# Substitutions in a minibinder against a putative PTS EIIA protein

The target was a putative PTS EIIA protein from Selenomonas, or possibly one domain of it: MKTILVSNNSLATVLKESLADYTLNPTCEAFCFQHPQHLATSSKLAEYFLACEEQNPQEYYLILADAFGSTAYNETVLLLERLGIRNRATVYTGVSLPMLVQLYDEDDSASDLELWKNLQPILRHAA

The starting design was a minibinder of 88 residues: SEEIEEGVDRAVALYREQASSPPSEEQIRAARRRFKAVFYSFALDEADSREELERTRDEAYAEVGGDPDNREFLDAFIERRRRRLAAQ

Here is the predicted structure of the unmutated complex.
Amino acid sequence: MKTILVSNNSLATVLKESLADYTLNPTCEAFCFQHPQHLATSSKLAEYFLACEEQNPQEYYLILADAFGSTAYNETVLLLERLGIRNRATVYTGVSLPMLVQLYDEDDSASDLELWKNLQPILRHAA
Amino acid sequence: SEEIEEGVDRAVALYREQASSPPSEEQIRAARRRFKAVFYSFALDEADSREELERTRDEAYAEVGGDPDNREFLDAFIERRRRRLAAQ
């Protein structure tokens, strides 16, 4: 499973970097859709998905977005649909450091989808 | 186009980096063809007229070559876009 953080600003990168203080092996990628660079970030995310799909065409994606309706959220959902991989992706909004710390405390990798089901009451499911 | 080639090059670089063992040159060539087909599918979805769609289709066919799977993939996008343009 691939965990991907997306945000309109530097939040995704800051969360990824901060997570290193709480777990030994954080396994997430961060993409920041800051204007005017947001189109370049969309291209980088597409390139990343293509590489992941080439490595494992049965891969699952956990997408953690800053907010519902953000550019980061909208561009990521659109890309998942254009690539035909939406059915292998779960998208949540309202990502925060406490949520990520709890995820990695219960499992040192974000590979357990059952763990994410236990966090659903505090997450806003968007897709 | 030059933008598509740059995107394909970056996607191939990521594929090499993520692989647990180095991909063979044949695997790299096949990946390039698939990535190119995907990038052309994006261009097909953005065509604003029948003429632009047909021009992009012809370019995509020339660049993807005779690979039946990639050709079939592109054909689905061409037909979908053709229907959307006709509905405008």
């Amino acid at each position: 499973m691939k965990t991907i953080l997306v945000s309109n600003n530097s939040l995704a990168t800051v969360l990824k970097e901060s997570l290193a203080d709480y777990t030994l092996n954080p396994t997430c990628e961060a993409f920041c859709f800051q204007h005017p660079q947001h189109l370049a970030t969309s291209s980088k995310l597409a390139e990343y998905f293509l590489a992941c799909e080439e490595q494992n065409p049965q891969e699952y994606y956990l997408i953690l977005a800053d907010a519902f309706g953000s550019t980061a959220y909208n561009e990521t959902v659109l890309l998942l649909e254009r690539l035909g991989i939406r059915n292998r992706a779960t998208v949540y909004t309202g990502v925060s450091l406490p949520m990520l710390v709890q995820l990695y405390d219960e499992d040192d990798s974000a590979s357990d989808l059952e763990l994410w089901k236990n966090l659903q009451p505090i997450l806003r499911h968007a897709a | 186009s030059e933008e598509i080639e740059e995107g394909v090059d970056r996607a191939v670089a990521l594929y090499r980096e993520q692989a647990s063992s180095p991909p063979s040159e044949e695997q790299i060539r096949a990946a390039r063809r698939r990535f190119k087909a995907v990038f052309y599918s994006f261009a097909l979805d953005e065509a604003d007229s029948r003429e632009e769609l047909e021009r992009t289709r012809d370019e995509a066919y020339a660049e993807v070559g005779g690979d039946p799977d990639n050709r079939e993939f592109l054909d689905a996008f061409i037909e979908r876009r053709r229907r959307r343009l006709a509905a405008q």

The site lay on a helical surface of the target, where the hydrophobic Leu50 sat between two acidic residues, Glu47 and Glu54. The binder covered this leucine with Ala11 from helix 1 and Phe35, Val38 and Phe39 from helix 2, and paired the glutamates with its Arg10 and Arg34, respectively. Nearby, binder Phe42 reached target Leu79 and Arg82. All structures and outcomes here were computed rather than measured, so each effect on binding is a prediction.

Mutant 1. Q18M replaced a glutamine in binder helix 1 that only grazed target Tyr48, Ala51, Cys52 and Gln55. Once methionine was in the sequence, predicted affinity was far lower, and the starting design was retained. The mutant could not be placed reliably on the target. Methionine lacks the hydrogen-bonding amide of glutamine, but such faint original contacts did not explain so large a loss.

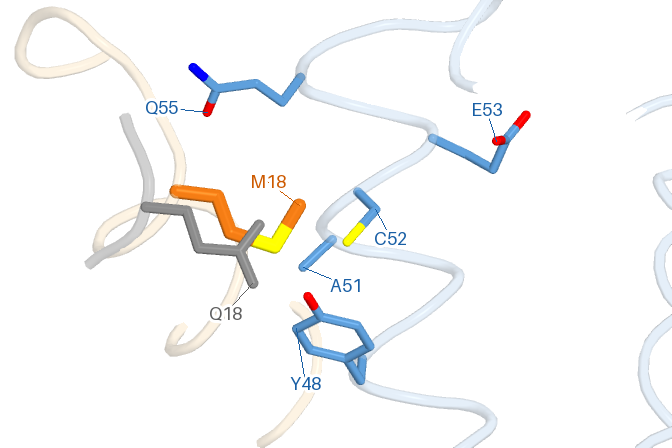
Q18M overlaid on the earlier pose, with the old side chain gray, the new one orange, and target residues including Tyr48, Ala51 and Gln55 blue. In every panel, a dashed line is a polar contact in that particular model; the text counts only contacts that most of the models share.

Mutant 2. R34Y put tyrosine in place of the helix 2 arginine that formed a salt bridge with target Glu54. Against the target, this made for a much worse predicted binder, and it was set aside. No dependable complex emerged, plausibly because a neutral ring could not replace the charge pairing.

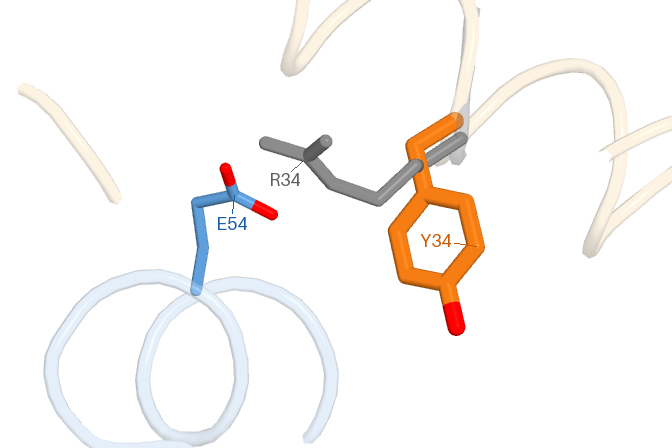
R34Y overlaid on the earlier pose, beside target Glu54.

Mutant 3. R34F exchanged the same binder arginine, the partner of target Glu54, for phenylalanine. On this prediction, the substitution would make binding far weaker, so Arg34 stayed. The binding geometry was again uncertain. That rings with and without a hydroxyl fared alike suggested a need for arginine's charge or flexible reach.

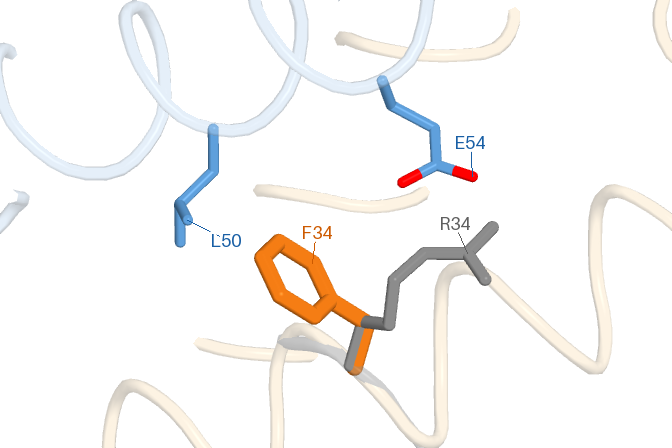
R34F overlaid on the earlier pose, near target Leu50 and Glu54.

Mutant 4. E17Q changed a helix 1 glutamate with no lasting target contact, while F77Y changed a helix 4 phenylalanine that brushed target Arg82. The computed consequence for complex formation was a gain, and both substitutions entered the best design so far. Binder Gln17 still made no persistent contact, whereas Tyr77 formed a hydrogen bond to the backbone of target Arg82. The added hydroxyl offered a plausible explanation, but neither substitution was tested alone.

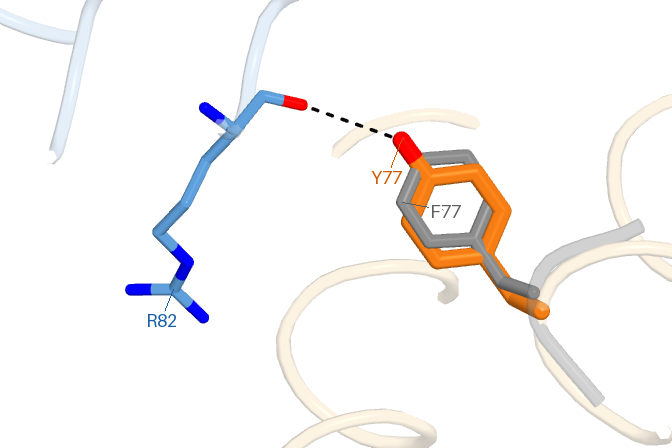
F77Y beside target Arg82.

Mutant 5. L14H replaced a helix 1 leucine resting against target Glu47, and S20Q replaced a loop serine in slight contact with target Gln55. After these substitutions, the binder was expected to bind much more loosely, and neither was kept. No clear bound arrangement was found. A polar ring may have fitted the leucine's space poorly, although the loop change could also have been responsible.

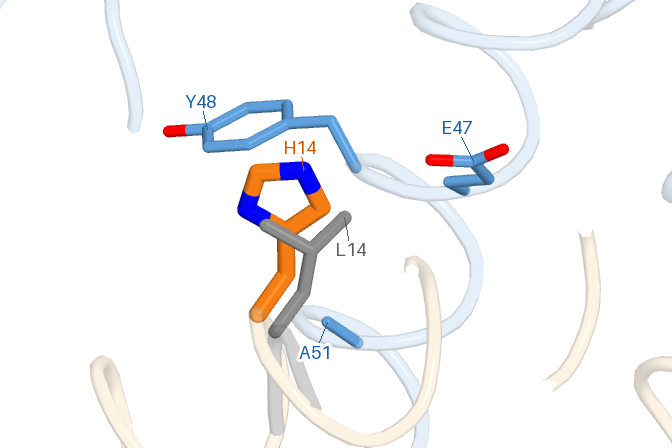
L14H near target Glu47, Tyr48 and Ala51.

Mutant 6. G7S added a small side chain in helix 1, where glycine had scarcely reached target Glu47. With serine in the sequence, predicted affinity was higher, and this became the best design so far. Binder Ser7 lay against target Glu47 and hydrogen-bonded to it. Binder Leu14 and Phe39 gained contacts with target Tyr48 and Glu47, respectively, while binder Ala11 lost its contact with target Leu50. A small hydroxyl donor probably suited the nearby carboxylate without crowding it.

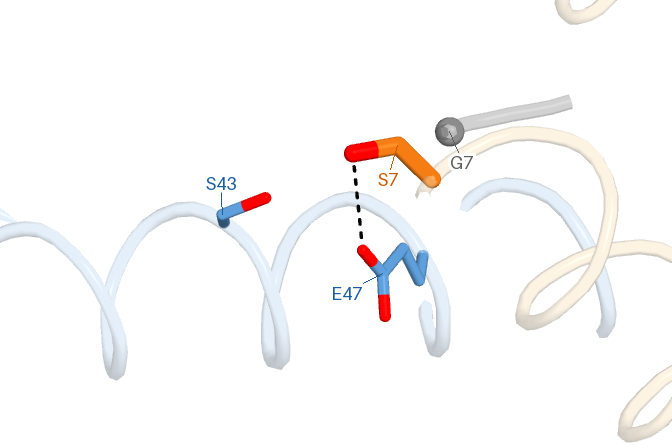
G7S beside target Ser43 and Glu47.

Mutant 7. F35Y added a hydroxyl to the helix 2 ring that lay across target Leu50 and Glu54. This made for a far worse binder in the prediction, so Phe35 was retained. The tyrosine kept both contacts and hydrogen-bonded to the backbone of target Leu50. Binder Val38 and Ser41 also engaged target Leu83 and Arg82, though binder Leu14 left target Tyr48. These contacts did not account for the loss; perhaps removing water from the hydroxyl cost more than its new bond returned.

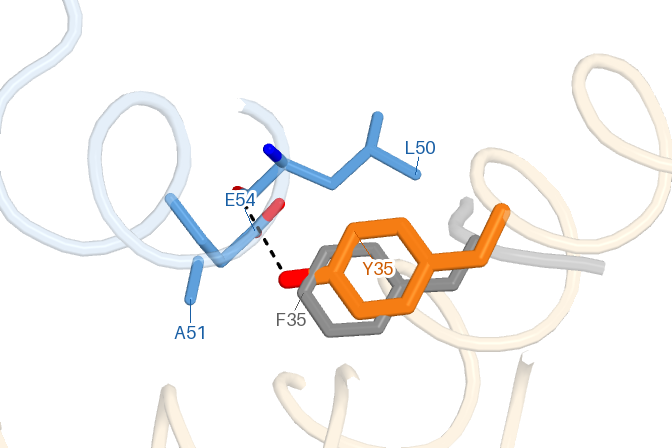
F35Y near target Leu50, Ala51 and Glu54.

Mutant 8. L14K placed lysine in helix 1, where leucine touched target Glu47 and Tyr48. As modelled, the substitution would make binding much weaker, and it was dropped. Lysine touched the same residues without forming a salt bridge, and binder Gln18 gained a backbone hydrogen bond with target Gln55. One possible cause was the cost of partly burying an unpaired charge in a space suited to a hydrocarbon.

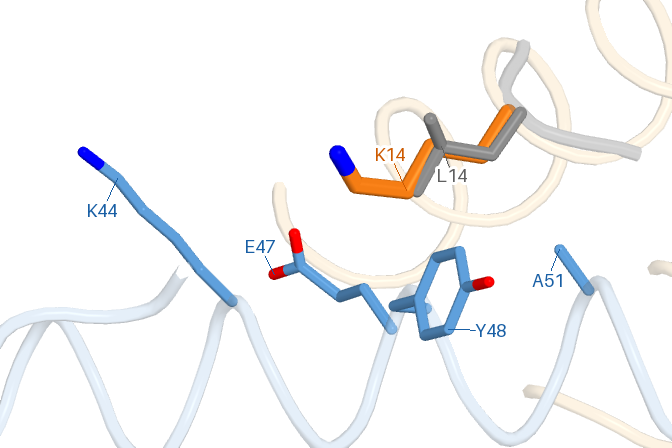
L14K among target Lys44, Glu47, Tyr48 and Ala51.

Mutant 9. Y15N shortened the helix 1 residue covering target Ala51, Glu54 and Gln55, and R34K altered the helix 2 salt-bridge partner of target Glu54. The predicted effect on complex formation was a large loss, and the pair was discarded. The mutant had no well-defined position on the target. Losing the broad ring may have mattered, as may lysine's shorter reach, but the two effects could not be separated.

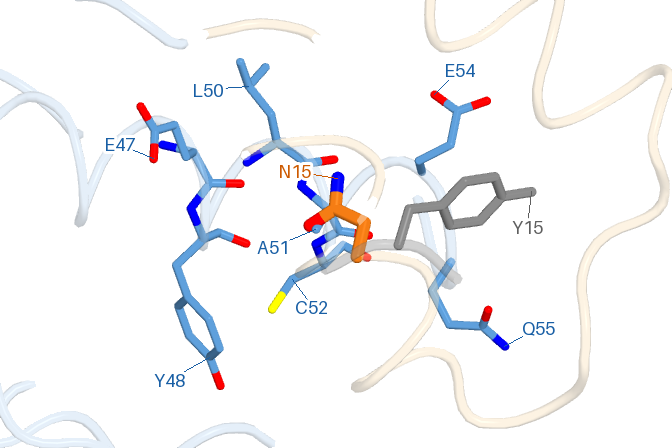
Y15N overlaid on the earlier pose, near target Ala51, Glu54 and Gln55.

Mutant 10. A11Y enlarged a helix 1 alanine next to target Glu47, while F42Q replaced the helix 2 ring contacting target Leu79, Arg82 and Leu83. Afterward, the binder was predicted to bind far more loosely, so neither was carried forward. No reliable complex was obtained. Crowding at binder position 11 and lost hydrophobic packing at position 42 were both plausible causes.

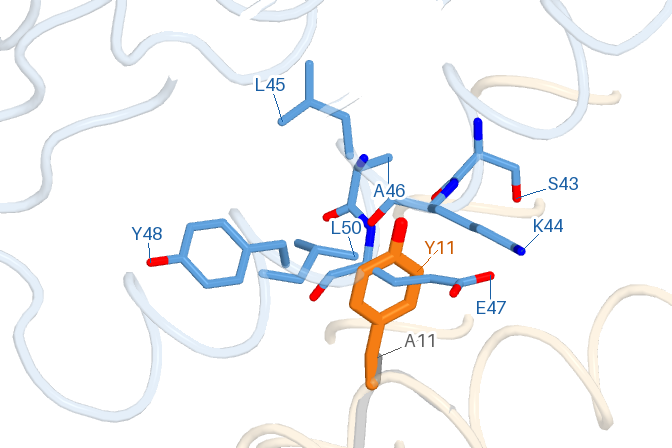
A11Y overlaid on the earlier pose, near target Ala46, Glu47 and Leu50.

Mutant 11. Q18R lengthened the helix 1 side chain that skimmed target Tyr48, Ala51, Cys52 and Gln55. Once arginine was present, predicted affinity was essentially unchanged, and Gln18 stayed. The arginine formed a salt bridge with target Glu29, touched Tyr48 and made a backbone hydrogen bond with Gln55, but also approached the target's positive Lys2. Elsewhere, binder Val38, Ser41 and Leu14 changed contacts as in mutant 7. Repulsion and lost packing may have offset the additions.

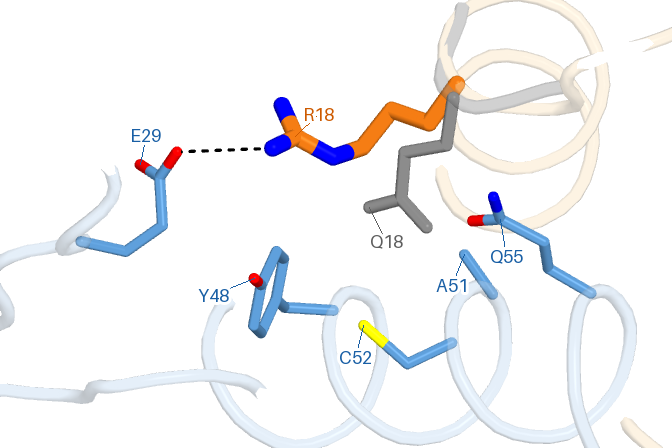
Q18R near target Glu29, Tyr48 and Gln55.

Mutant 12. L14D replaced the helix 1 leucine against target Glu47 and Tyr48, and F35W enlarged the helix 2 ring over target Leu50 and Glu54. Together they made for a much poorer predicted binder and were not kept. The bound structure was left in doubt. Aspartate could have repelled target Glu47, and tryptophan could have been too bulky, but neither effect was isolated.

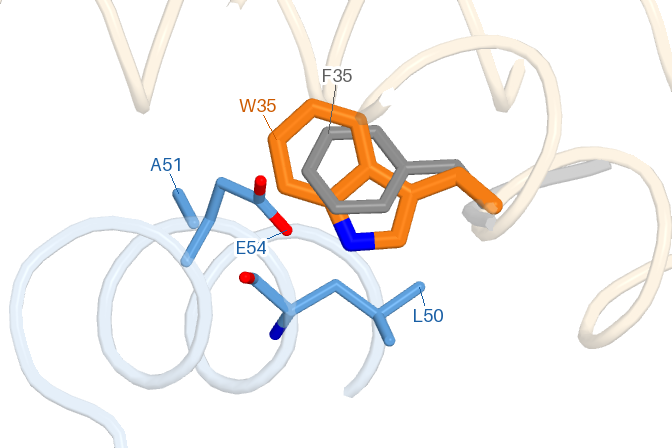
F35W overlaid on the earlier pose, near target Leu50, Ala51 and Glu54.

Mutant 13. S20T added a methyl group to the binder's loop serine, which lightly touched target Gln55. On this prediction, binding would be about the same, and serine was retained. Threonine made the same glancing contact, suggesting that the methyl group had little to fill or obstruct.

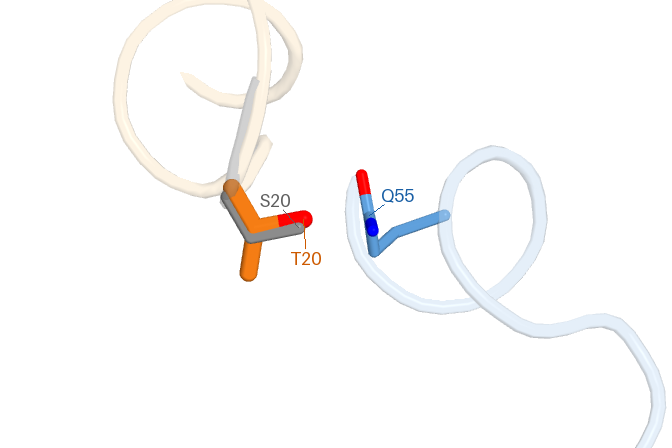
S20T beside target Gln55.

Mutant 14. F42M exchanged the helix 2 ring against target Leu79, Arg82 and Leu83 for methionine. The computed result was a gain in complex formation, making this the best design so far. Methionine settled against target Ser42, Ala46 and Arg82. Binder Val38 reached target Leu83, and binder Ser41 hydrogen-bonded to target Arg82, although binder Leu14 lost target Tyr48. Those secondary changes had also appeared without benefit in mutants 7 and 11, so the fit of the flexible, nonpolar methionine seemed the likelier explanation.

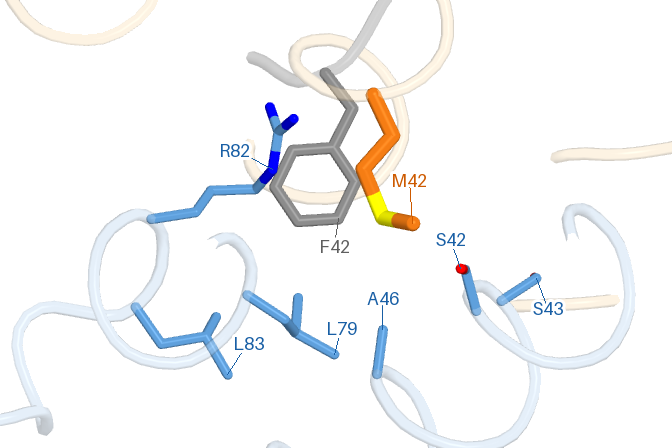
F42M among target Ser42, Ala46, Leu79, Arg82 and Leu83.

Mutant 15. R34Y, now in the design carrying Met42, again replaced the helix 2 arginine paired with target Glu54. After the substitution, the binder was expected to hold much more loosely, and Arg34 remained. The mutant adopted a different pose, with its tyrosine against target Leu78 and Arg82. This suggested that the salt bridge helped to set the binder's orientation.

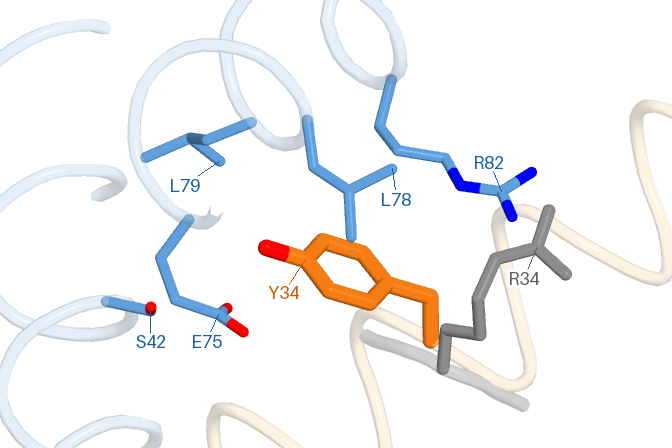
R34Y near target Leu78 and Arg82, with the previous binder overlaid on the mutant's pose.

Mutant 16. F39W enlarged the helix 2 phenylalanine seated against target Ala46, Glu47 and Leu50. With tryptophan in place, predicted affinity was far lower, and the substitution was rejected. No trustworthy placement emerged. The double ring was probably too large for this central position.

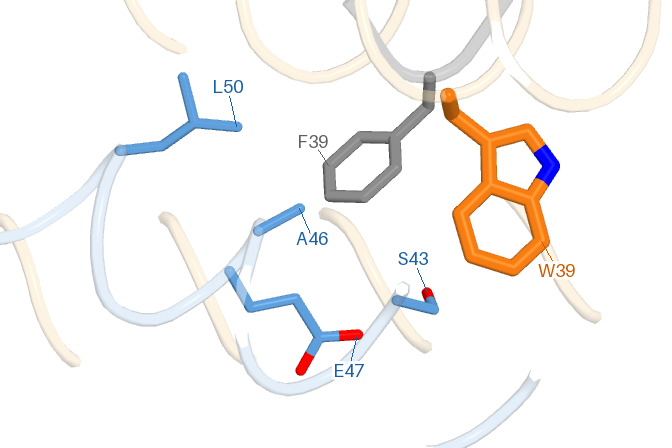
F39W overlaid on the earlier pose, near target Ala46, Glu47 and Leu50.

Mutant 17. M42E introduced a negative charge in helix 2, where methionine touched target Ser42, Ala46 and Arg82. This made for a far worse modelled binder, so methionine stayed. The complex was poorly defined, despite the possibility of pairing with target Arg82. The position apparently needed nonpolar packing, which both phenylalanine and methionine could supply.

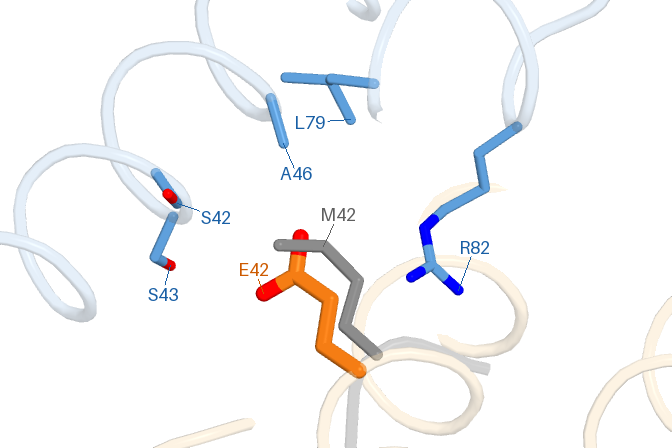
M42E overlaid on the earlier pose, near target Ser42, Ala46 and Arg82.

Mutant 18. Y77Q replaced the helix 4 tyrosine, which by then leaned against target Arg82. By this prediction, binding would be weaker, and Tyr77 was kept. Glutamine made no lasting target contact, and binder Val38 and Ser41 lost their links to target Leu83 and Arg82. Binder Glu46 gained a salt bridge to that arginine and binder Leu14 regained target Tyr48, evidently without compensating. The ring may have helped hold the target arginine in position.

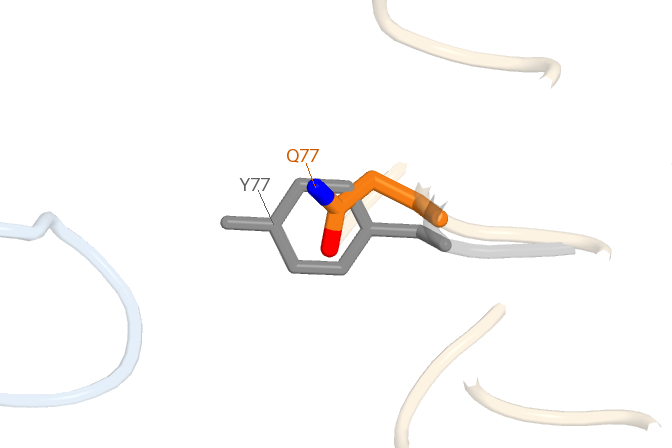
Y77Q, with the previous binder overlaid on the mutant's pose and no target residue near enough to draw.

Mutant 19. Q18K put lysine at the helix 1 position bordering target Tyr48, Ala51, Cys52 and Gln55. The predicted consequence for complex formation was a large loss, so glutamine remained. The pose shifted, with the lysine touching target Tyr22 and forming a salt bridge with target Asp105. Binder Ser7 lost a hydrogen bond to target Ser43, and binder Met42 left target Ser42 and Ala46. Since arginine had been tolerated, this displacement seemed a better explanation than positive charge alone.

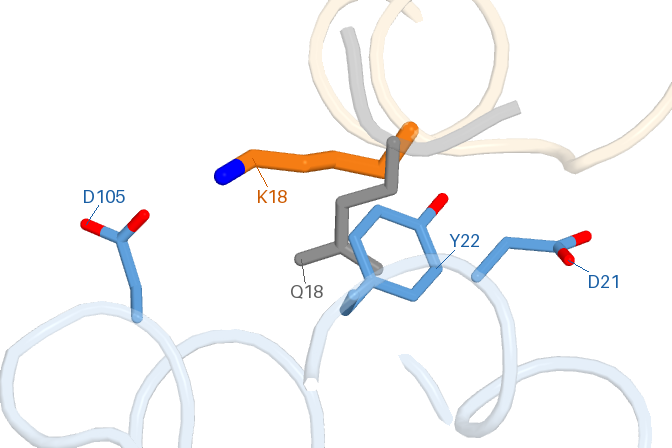
Q18K near target Asp21, Tyr22 and Asp105, with the previous binder overlaid on the mutant's pose.

The best design overall was mutant 14, which carried G7S, E17Q, F42M and F77Y. It was predicted to bind far better than the starting design, through a confidently modelled interface.

Its sequence was: SEEIEESVDRAVALYRQQASSPPSEEQIRAARRRFKAVFYSMALDEADSREELERTRDEAYAEVGGDPDNREFLDAYIERRRRRLAAQ

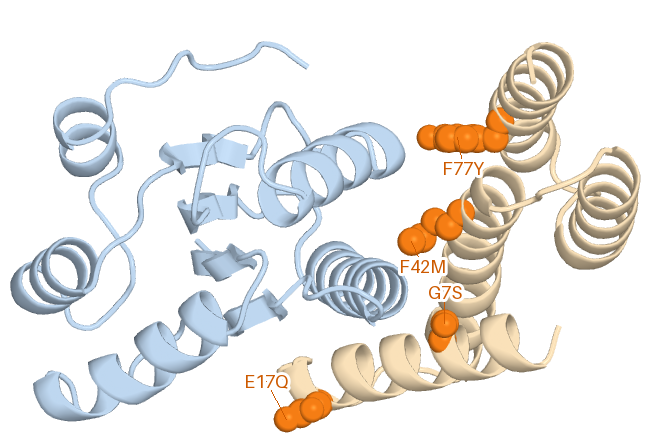
The final complex, with the target pale blue, the binder pale orange, and the side chains that differ from the start as orange spheres.

For this target, the predictions favored a closely fitted hydrophobic center flanked by complementary charges. Binder Phe35, Val38 and Phe39 covered target Leu50, with binder Leu14 and Tyr15 packing alongside. Binder Arg10 and Arg34 paired with target Glu47 and Glu54, and a small hydroxyl side chain at binder position 7 bonded to target Ser43 and Glu47. Around target Arg82, the favored binder offered a flexible, nonpolar Met42, an aromatic Tyr77, hydrogen bonds from Ser41 and a salt bridge from Asp45.

The predictions disfavored rings at binder position 34, an added hydroxyl at 35, extra bulk at 39, lysine at 14, glutamate at 42, and methionine or lysine at 18. Added hydrogen bonds and salt bridges did not by themselves ensure stronger predicted binding; each side chain apparently also had to suit the size and polarity of its surroundings.